Biochemist: The target is SpiA, the sakacin P immunity protein from Lactobacillaceae: MKWYSGGSERSEQAIITIKALLTDLQDASKGPALQTVLTTYQAELESKKASVPLILSRLNLAIANALQEDGLTLSAAQSEQVKAITALSNIRYGY

The starting nanobody, numbered sequentially along its chain, is: EVQLVESGGGLVQAGGSLGLSCSASGLISDIIGMGWYRQAPGKQREFVARIDINGRTIYADTVKGRFTISRDNAKNTVYLQMNSLKPEDTAVYYCSSLLFDGRSYWGQGTLVTVSS

The two are predicted to dock like this:
Amino acid sequence: MKWYSGGSERSEQAIITIKALLTDLQDASKGPALQTVLTTYQAELESKKASVPLILSRLNLAIANALQEDGLTLSAAQSEQVKAITALSNIRYGY
Amino acid sequence: EVQLVESGGGLVQAGGSLGLSCSASGLISDIIGMGWYRQAPGKQREFVARIDINGRTIYADTVKGRFTISRDNAKNTVYLQMNSLKPEDTAVYYCSSLLFDGRSYWGQGTLVTVSS
Repeated sequence: MKWYSGGSERSEQAIITIKALLTDLQDASKGPALQTVLTTYQAELESKKASVPLILSRLNLAIANALQEDGLTLSAAQSEQVKAITALSNIRYGY
Repeated sequence: EVQLVESGGGLVQAGGSLGLSCSASGLISDIIGMGWYRQAPGKQREFVARIDINGRTIYADTVKGRFTISRDNAKNTVYLQMNSLKPEDTAVYYCSSLLFDGRSYWGQGTLVTVSS
């Protein structure tokens, strides 16, 4: 993943990916902790009140813990969506 | 740290109703959702219901239409109204809180027994 020049672009990409994953989880009625994490972080990103890199860093950890809490095995499509979110949260300062 | 205290469990006849409550204390500002799980004897813990800080609810298929989760943010309390109870709803019901980092804290549980 290339470095992003601003938080707005990363925030928009994260929101798009979160919405897609959330819809898939809702359709399957699975992943209650993960759905709650995704819903909460979508709202936080949409609010534009906090640092996007900080939000995304917390989101990566929250997803990992929620998957463990739910005992959830992801489909291939769901795994790609999680990878896309994780890639956004792995952006490093100045590198 | 979050501490959770459940109440409202007991014995009820099939077809009856029962309400559970759960009060949260401690690091409550970090809570993004609260909910209920249950564990029947000899079975794995299963999800029942959750409500997030935006008011969105999630229910297990086995309880949809019969159970309702709600919250009182002023009291940091969630409620589970259980209607049309069946013997298979018999379990220890655990309140859970979900934090921003995805960790959960649990109460000690309250027993619900549904007799036929």

Structural biologist: Every structure and outcome here comes from computation, not from measurement at the bench.

Biochemist: The first variant makes p.Ile53Leu and p.Ile58Val in the binder's CDR2. Ile53 grazes the target's Thr40, while Ile58 rests against its Pro32 and Gln35. What happens?

Structural biologist: The pair is expected to hurt badly. The binder can no longer be placed reliably, so I can't describe new contacts or say which edit is responsible. We keep the starting design.

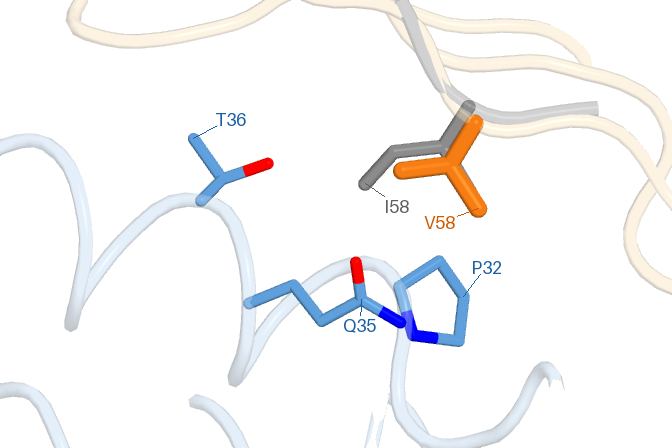
The p.Ile58Val edit near target Pro32, Gln35 and Thr36, with the old side chain gray, the new one orange and target residues blue. Each close-up shows one of several predicted models, with close polar atoms joined by dashes; only those that persist from model to model count as bonds in the text.

Biochemist: What about p.Phe100Pro in CDR3? Phe100 hydrogen-bonds through its backbone to the target's Tyr41.

Structural biologist: That is expected to help greatly, and it becomes the best design so far. Proline keeps the same backbone bond, so the contacts don't explain the gain. Perhaps the large aromatic ring suits this spot poorly.

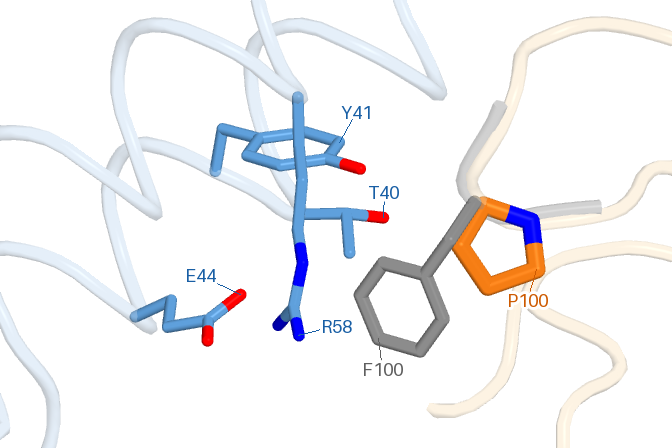
The p.Phe100Pro edit with target Thr40, Tyr41, Glu44 and Arg58.

Biochemist: On top of that comes p.Gly102Thr. This CDR3 glycine lightly brushes the target's Val37, Ala62, Asn65, Ala66 and Glu69.

Structural biologist: It is expected to hurt severely, so glycine stays. Thr102 makes a backbone hydrogen bond to target Asn65, and binder Arg50 gains a salt bridge with target Glu69. But Pro100 now leans on target Tyr41 without its hydrogen bond, and binder Arg103 leaves Asn65. I infer that making room for a side chain displaces the loop.

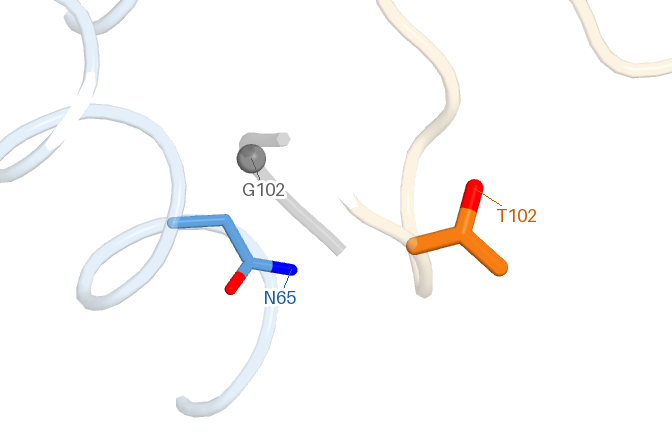
The p.Gly102Thr edit beside target Asn65, with the old binder laid onto the new pose.

Biochemist: And p.Leu99Arg with p.Pro100Glu? Leu99 has no lasting contact with the target, and Pro100 has that backbone bond to Tyr41.

Structural biologist: Together they are expected to help, giving a new best design so far. Glu100 retains the bond and adds a salt bridge with target Arg58, while Arg99 finds no stable partner. An acid near that arginine makes chemical sense, but neither edit can take the credit alone.

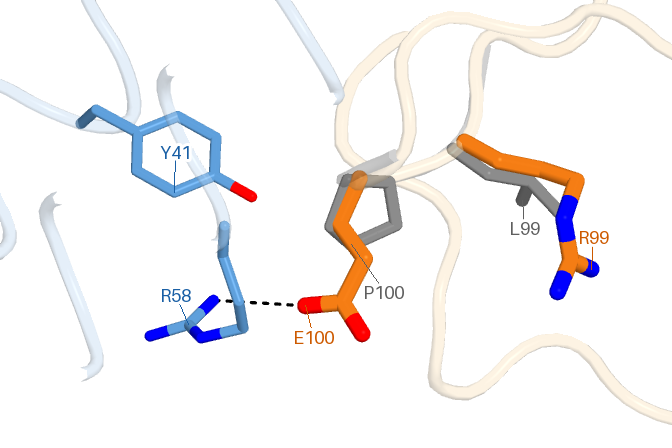
The p.Pro100Glu and p.Leu99Arg edits with target Tyr41 and Arg58.

Biochemist: Then p.Glu100Asp shortens the acid that engages the target's Tyr41 and Arg58.

Structural biologist: No real change is expected, and we keep Glu100. Aspartate holds the backbone bond to Tyr41 but loses the salt bridge. That bridge therefore seems dispensable, although a negative charge nearby may still be useful.

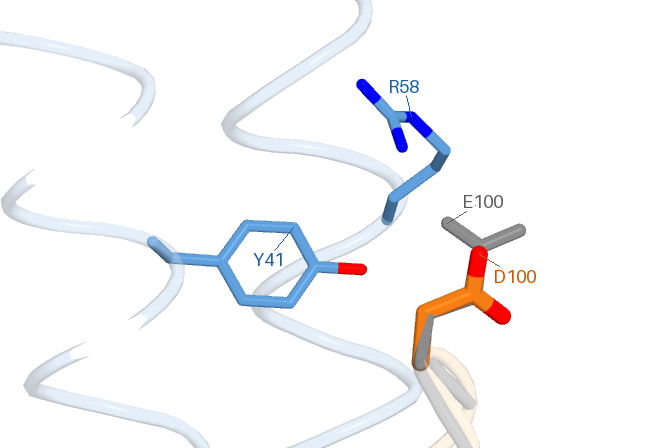
The p.Glu100Asp edit with target Tyr41 and Arg58.

Biochemist: Take p.Arg50Phe with p.Ser104Arg. In CDR2, Arg50 hydrogen-bonds to the backbone of target Pro32 and lies against Thr36. In CDR3, Ser104 bonds to target Glu69 through both backbone and side chain.

Structural biologist: This variant is expected to hurt and is set aside. Phe50 still meets Thr36, but its ring cannot make the bond to Pro32. Arg104 keeps hydrogen bonding to Glu69 and forms salt bridges with it and target Asp70. The loss at position 50 may outweigh those additions, though the edits aren't separated.

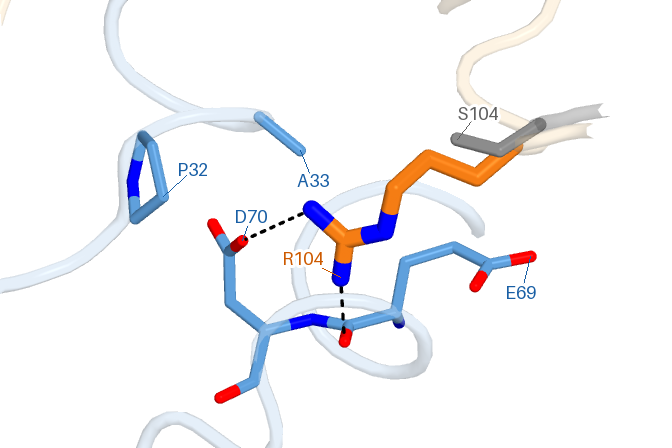
The p.Ser104Arg edit with target Pro32, Ala33, Glu69 and Asp70.

Biochemist: How does p.Ile58Leu fare? In the best design so far, the binder's Ile58 sits against target Gln35.

Structural biologist: It is expected to be neutral, so Ile58 remains. Leucine touches both Pro32 and Gln35, while binder Arg50 and Arg56 gain hydrogen bonds to target Thr36 and the Thr39 backbone, respectively. Either aliphatic shape seems to cover this surface adequately.

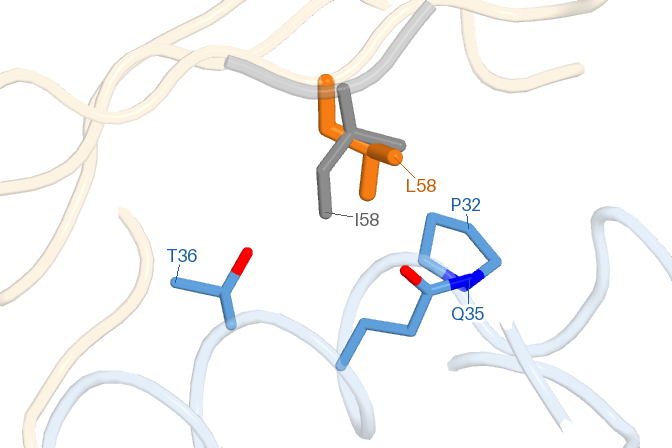
The p.Ile58Leu edit with target Pro32, Gln35 and Thr36.

Biochemist: Next is p.Arg56Ala with p.Ser104Asn. CDR2's Arg56 lies along target Thr39, and Ser104 has its bonds to Glu69.

Structural biologist: The expected effect is negligible, and neither edit is kept. Ala56 loses touch with the target. Asn104 gives up the backbone bond but still hydrogen-bonds to Glu69 and nestles against it. Unless the effects cancel, Arg56 contributes little and another polar residue can serve at 104.

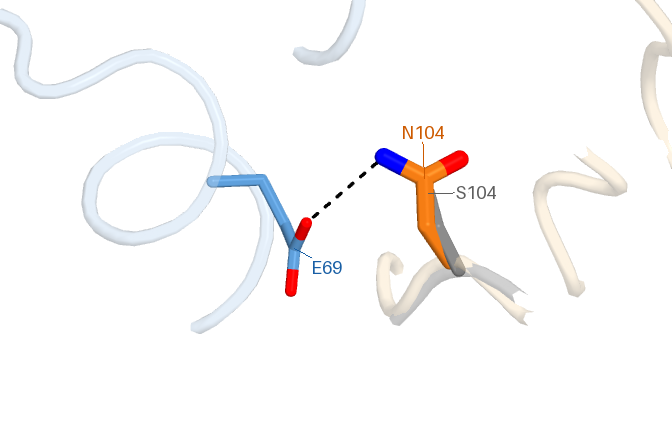
The p.Ser104Asn edit with target Glu69.

Biochemist: What does p.Leu98Ala do? This CDR3 leucine presses against the target's Ala33 and Thr36.

Structural biologist: I expect it to hurt, so leucine stays. Alanine only skims Thr36, and a new hydrogen bond from binder Arg50 to that threonine doesn't compensate. Leucine's length probably supplies nonpolar contact with the helix that a methyl group cannot.

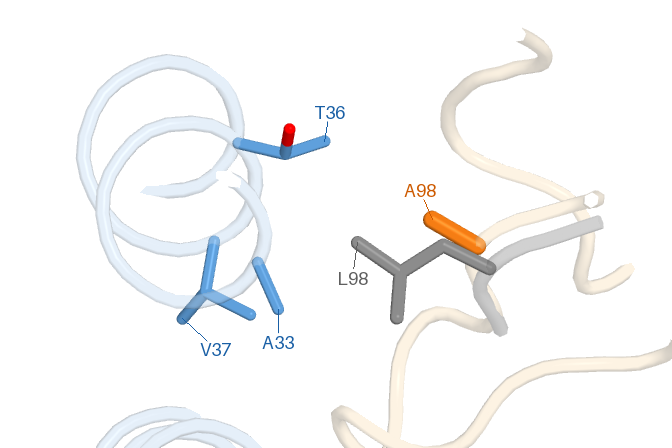
The p.Leu98Ala edit with target Ala33, Thr36 and Val37.

Biochemist: Now p.Gly102His, at the glycine lying lightly against target Val37 and the helix bearing Asn65.

Structural biologist: It is expected to hurt a great deal and is dropped. No dependable binding arrangement emerges. As with threonine, the likely trouble is a side chain where the loop runs very close to the target.

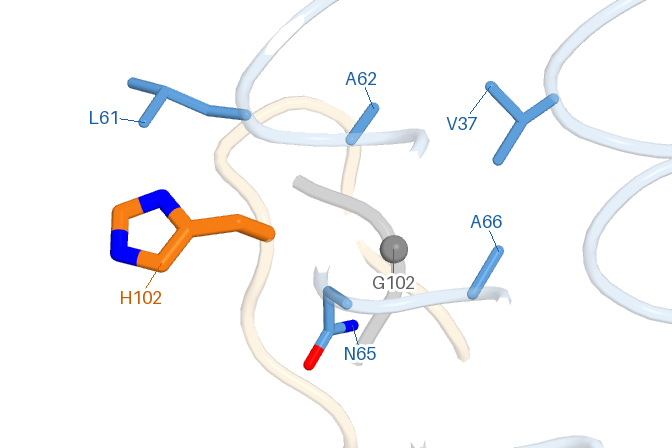
The p.Gly102His edit with target Val37, Leu61, Ala62, Asn65 and Ala66.

Biochemist: In CDR1 there is p.Ile32Asp. The binder's Ile32 fits against the target's Thr36, Val37 and Thr40.

Structural biologist: Expect that to hurt heavily; we retain isoleucine. Aspartate contacts only Thr40. Valine and the threonine methyl groups offer a fairly nonpolar patch, which probably cannot repay the cost of stripping water from a carboxylate.

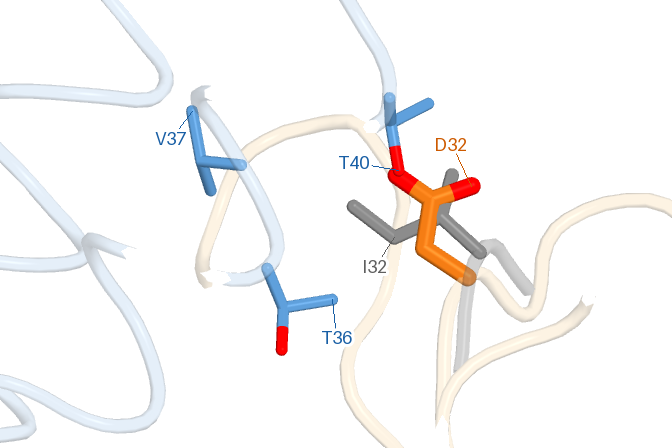
The p.Ile32Asp edit with target Thr36, Val37 and Thr40.

Biochemist: And p.Ile58His, replacing the isoleucine beside target Gln35?

Structural biologist: Histidine is expected to hurt, and it isn't adopted. It makes only glancing contact with target Gln35 and Thr36. Since leucine is tolerated, a flat, polar ring seems to fit here less well than an aliphatic chain.

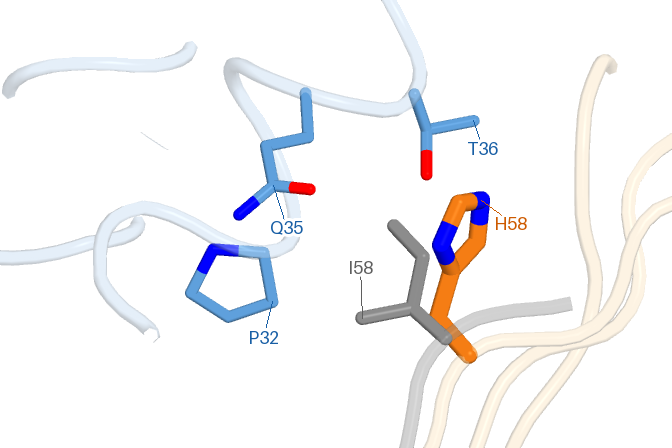
The p.Ile58His edit with target Pro32, Gln35 and Thr36.

Biochemist: Consider p.Asp52Leu with p.Asp101Asn. Asp52 in CDR2 hydrogen-bonds to target Thr39, and the backbone of Asp101 in CDR3 bonds to target Asn65.

Structural biologist: They are expected to make little difference, so both aspartates stay. Leu52 trades the hydrogen bond for close contact with Thr36 and Thr39, and Asn101 preserves the backbone bond. Binder Arg50 gains a bond to Thr36 as Arg56 leaves Thr39. Neither negative charge appears essential, at least in this combination.

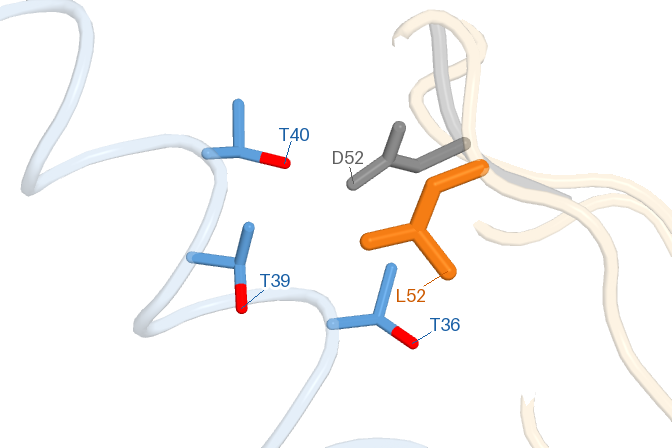
The p.Asp52Leu edit with target Thr36, Thr39 and Thr40.

Biochemist: What if Asp101, with its backbone bond to target Asn65, changes alone through p.Asp101Leu?

Structural biologist: That is expected to hurt sharply and goes no further. Leu101 settles against target Leu61, and the backbone of binder Arg99 now bonds to Asn65 instead. Glu100 swaps its backbone bond to Tyr41 for a side-chain one, while binder Ile32 loses Thr36 and Arg103 loses Asn65. Given the asparagine variant, I suspect a small polar residue here helps keep the loop in register.

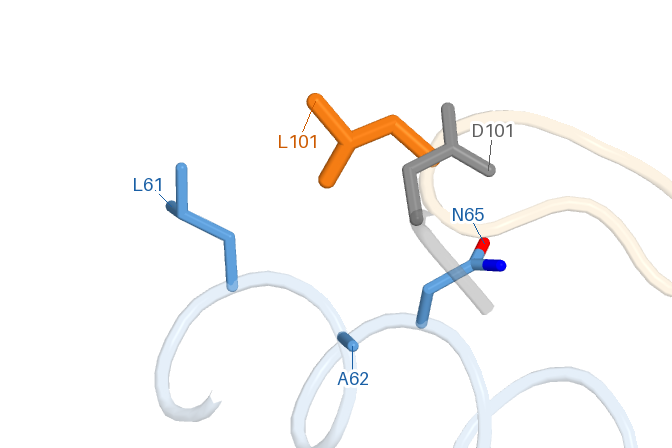
The p.Asp101Leu edit with target Leu61, Ala62 and Asn65.

Biochemist: Another variant combines p.Ile58Met, at the contact with target Gln35, and p.Gly102Lys, at the light contact around target Asn65.

Structural biologist: The combination is expected to hurt greatly, and we leave it behind. Met58 meets Pro32 and Gln35, and the Lys102 backbone bonds to Asn65. However, binder Arg50 and Asp52 lose their hydrogen bonds to target Pro32 and Thr39, suggesting a shifted binder. The other edits at 102 make lysine the likelier cause, without clearing methionine.

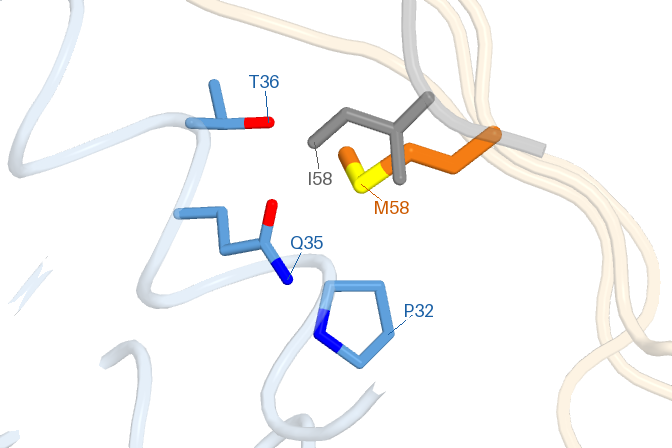
The p.Ile58Met edit with target Pro32, Gln35 and Thr36.

Biochemist: How about p.Leu98Gly with p.Gly102Tyr? Leu98 covers target Ala33 and Thr36, and Gly102 just reaches Val37 and the Asn65 helix.

Structural biologist: They are expected to hurt severely, and both are discarded. The prediction settles on no trustworthy complex. Removing a useful nonpolar side chain and adding a ring in a tight space could each contribute.

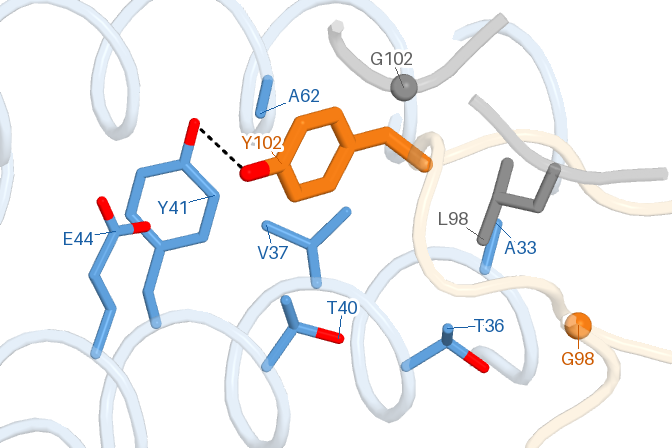
The p.Gly102Tyr and p.Leu98Gly edits with target Ala33, Thr36, Val37, Thr40, Tyr41, Glu44 and Ala62.

Biochemist: Then there is p.Arg103Pro, in CDR3, where the arginine leans on target Asn65.

Structural biologist: Proline here is expected to hurt badly, so Arg103 stays. The binder's position becomes too uncertain to read contacts. Proline removes the long side chain and restricts the backbone, and either change might unsettle this stretch of the loop.

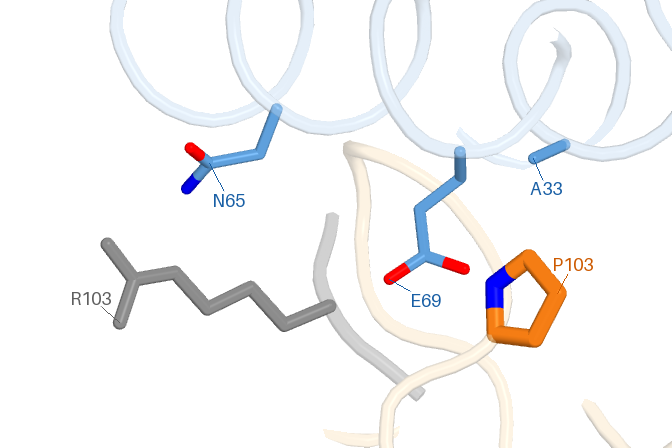
The p.Arg103Pro edit with target Ala33, Asn65 and Glu69, with the variant laid onto the earlier design's pose.

Biochemist: And p.Ile32Phe with p.Gly102Pro? Ile32 sits on target Thr36, Val37 and Thr40, with Gly102 also brushing Val37.

Structural biologist: This pair is expected to hurt a lot, and neither edit is taken up. There is no credible docked structure to inspect. Proline may crowd or distort the loop, and phenylalanine may be too large, but their effects can't be told apart.

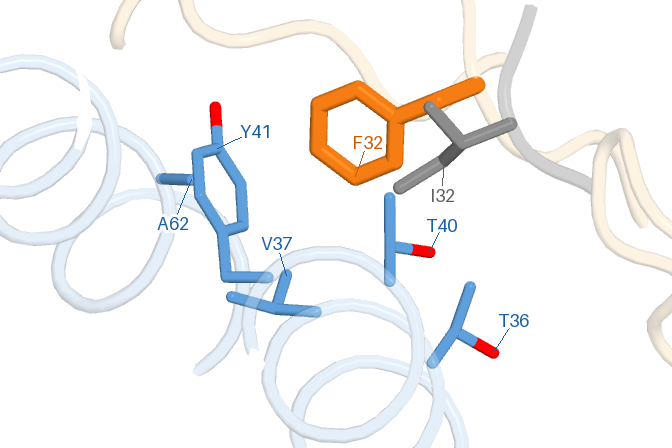
The p.Ile32Phe edit with target Thr36, Val37, Thr40, Tyr41 and Ala62.

Biochemist: Which design comes out best overall?

Structural biologist: The one carrying p.Leu99Arg and p.Phe100Glu relative to the start, reached by way of Pro100. Its interface is predicted with confidence, and it is expected to bind far better than the starting nanobody.

Its sequence is: EVQLVESGGGLVQAGGSLGLSCSASGLISDIIGMGWYRQAPGKQREFVARIDINGRTIYADTVKGRFTISRDNAKNTVYLQMNSLKPEDTAVYYCSSLREDGRSYWGQGTLVTVSS

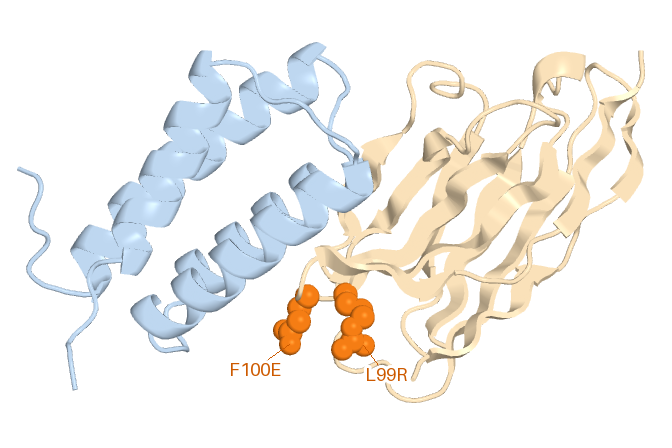
The whole final complex, with the target pale blue, the binder pale orange and side chains that differ from the start as orange spheres.

Biochemist: So what does this target want from a binder?

Structural biologist: The predictions favor aliphatic side chains along the target helix from Pro32 to Thr40: isoleucine at binder position 32, leucine at 98, and isoleucine or leucine at 58. Arg50 seems worth keeping for its hydrogen bond, while positions 52 and 56 look more permissive.

In CDR3, they favor backbone hydrogen bonds from positions 100, 101 and 104 to target Tyr41, Asn65 and Glu69, respectively. That goes with glutamate or aspartate at 100, seen only alongside Arg99, a small polar residue at 101, glycine at 102, arginine at 103, and serine or asparagine at 104.

They argue against aspartate at 32, histidine at 58, a shortened side chain at 98, phenylalanine at 100, leucine at 101 and proline at 103. Most consistently, they favor leaving Gly102 alone, since every variant that replaces it is expected to hurt badly, even when new contacts form.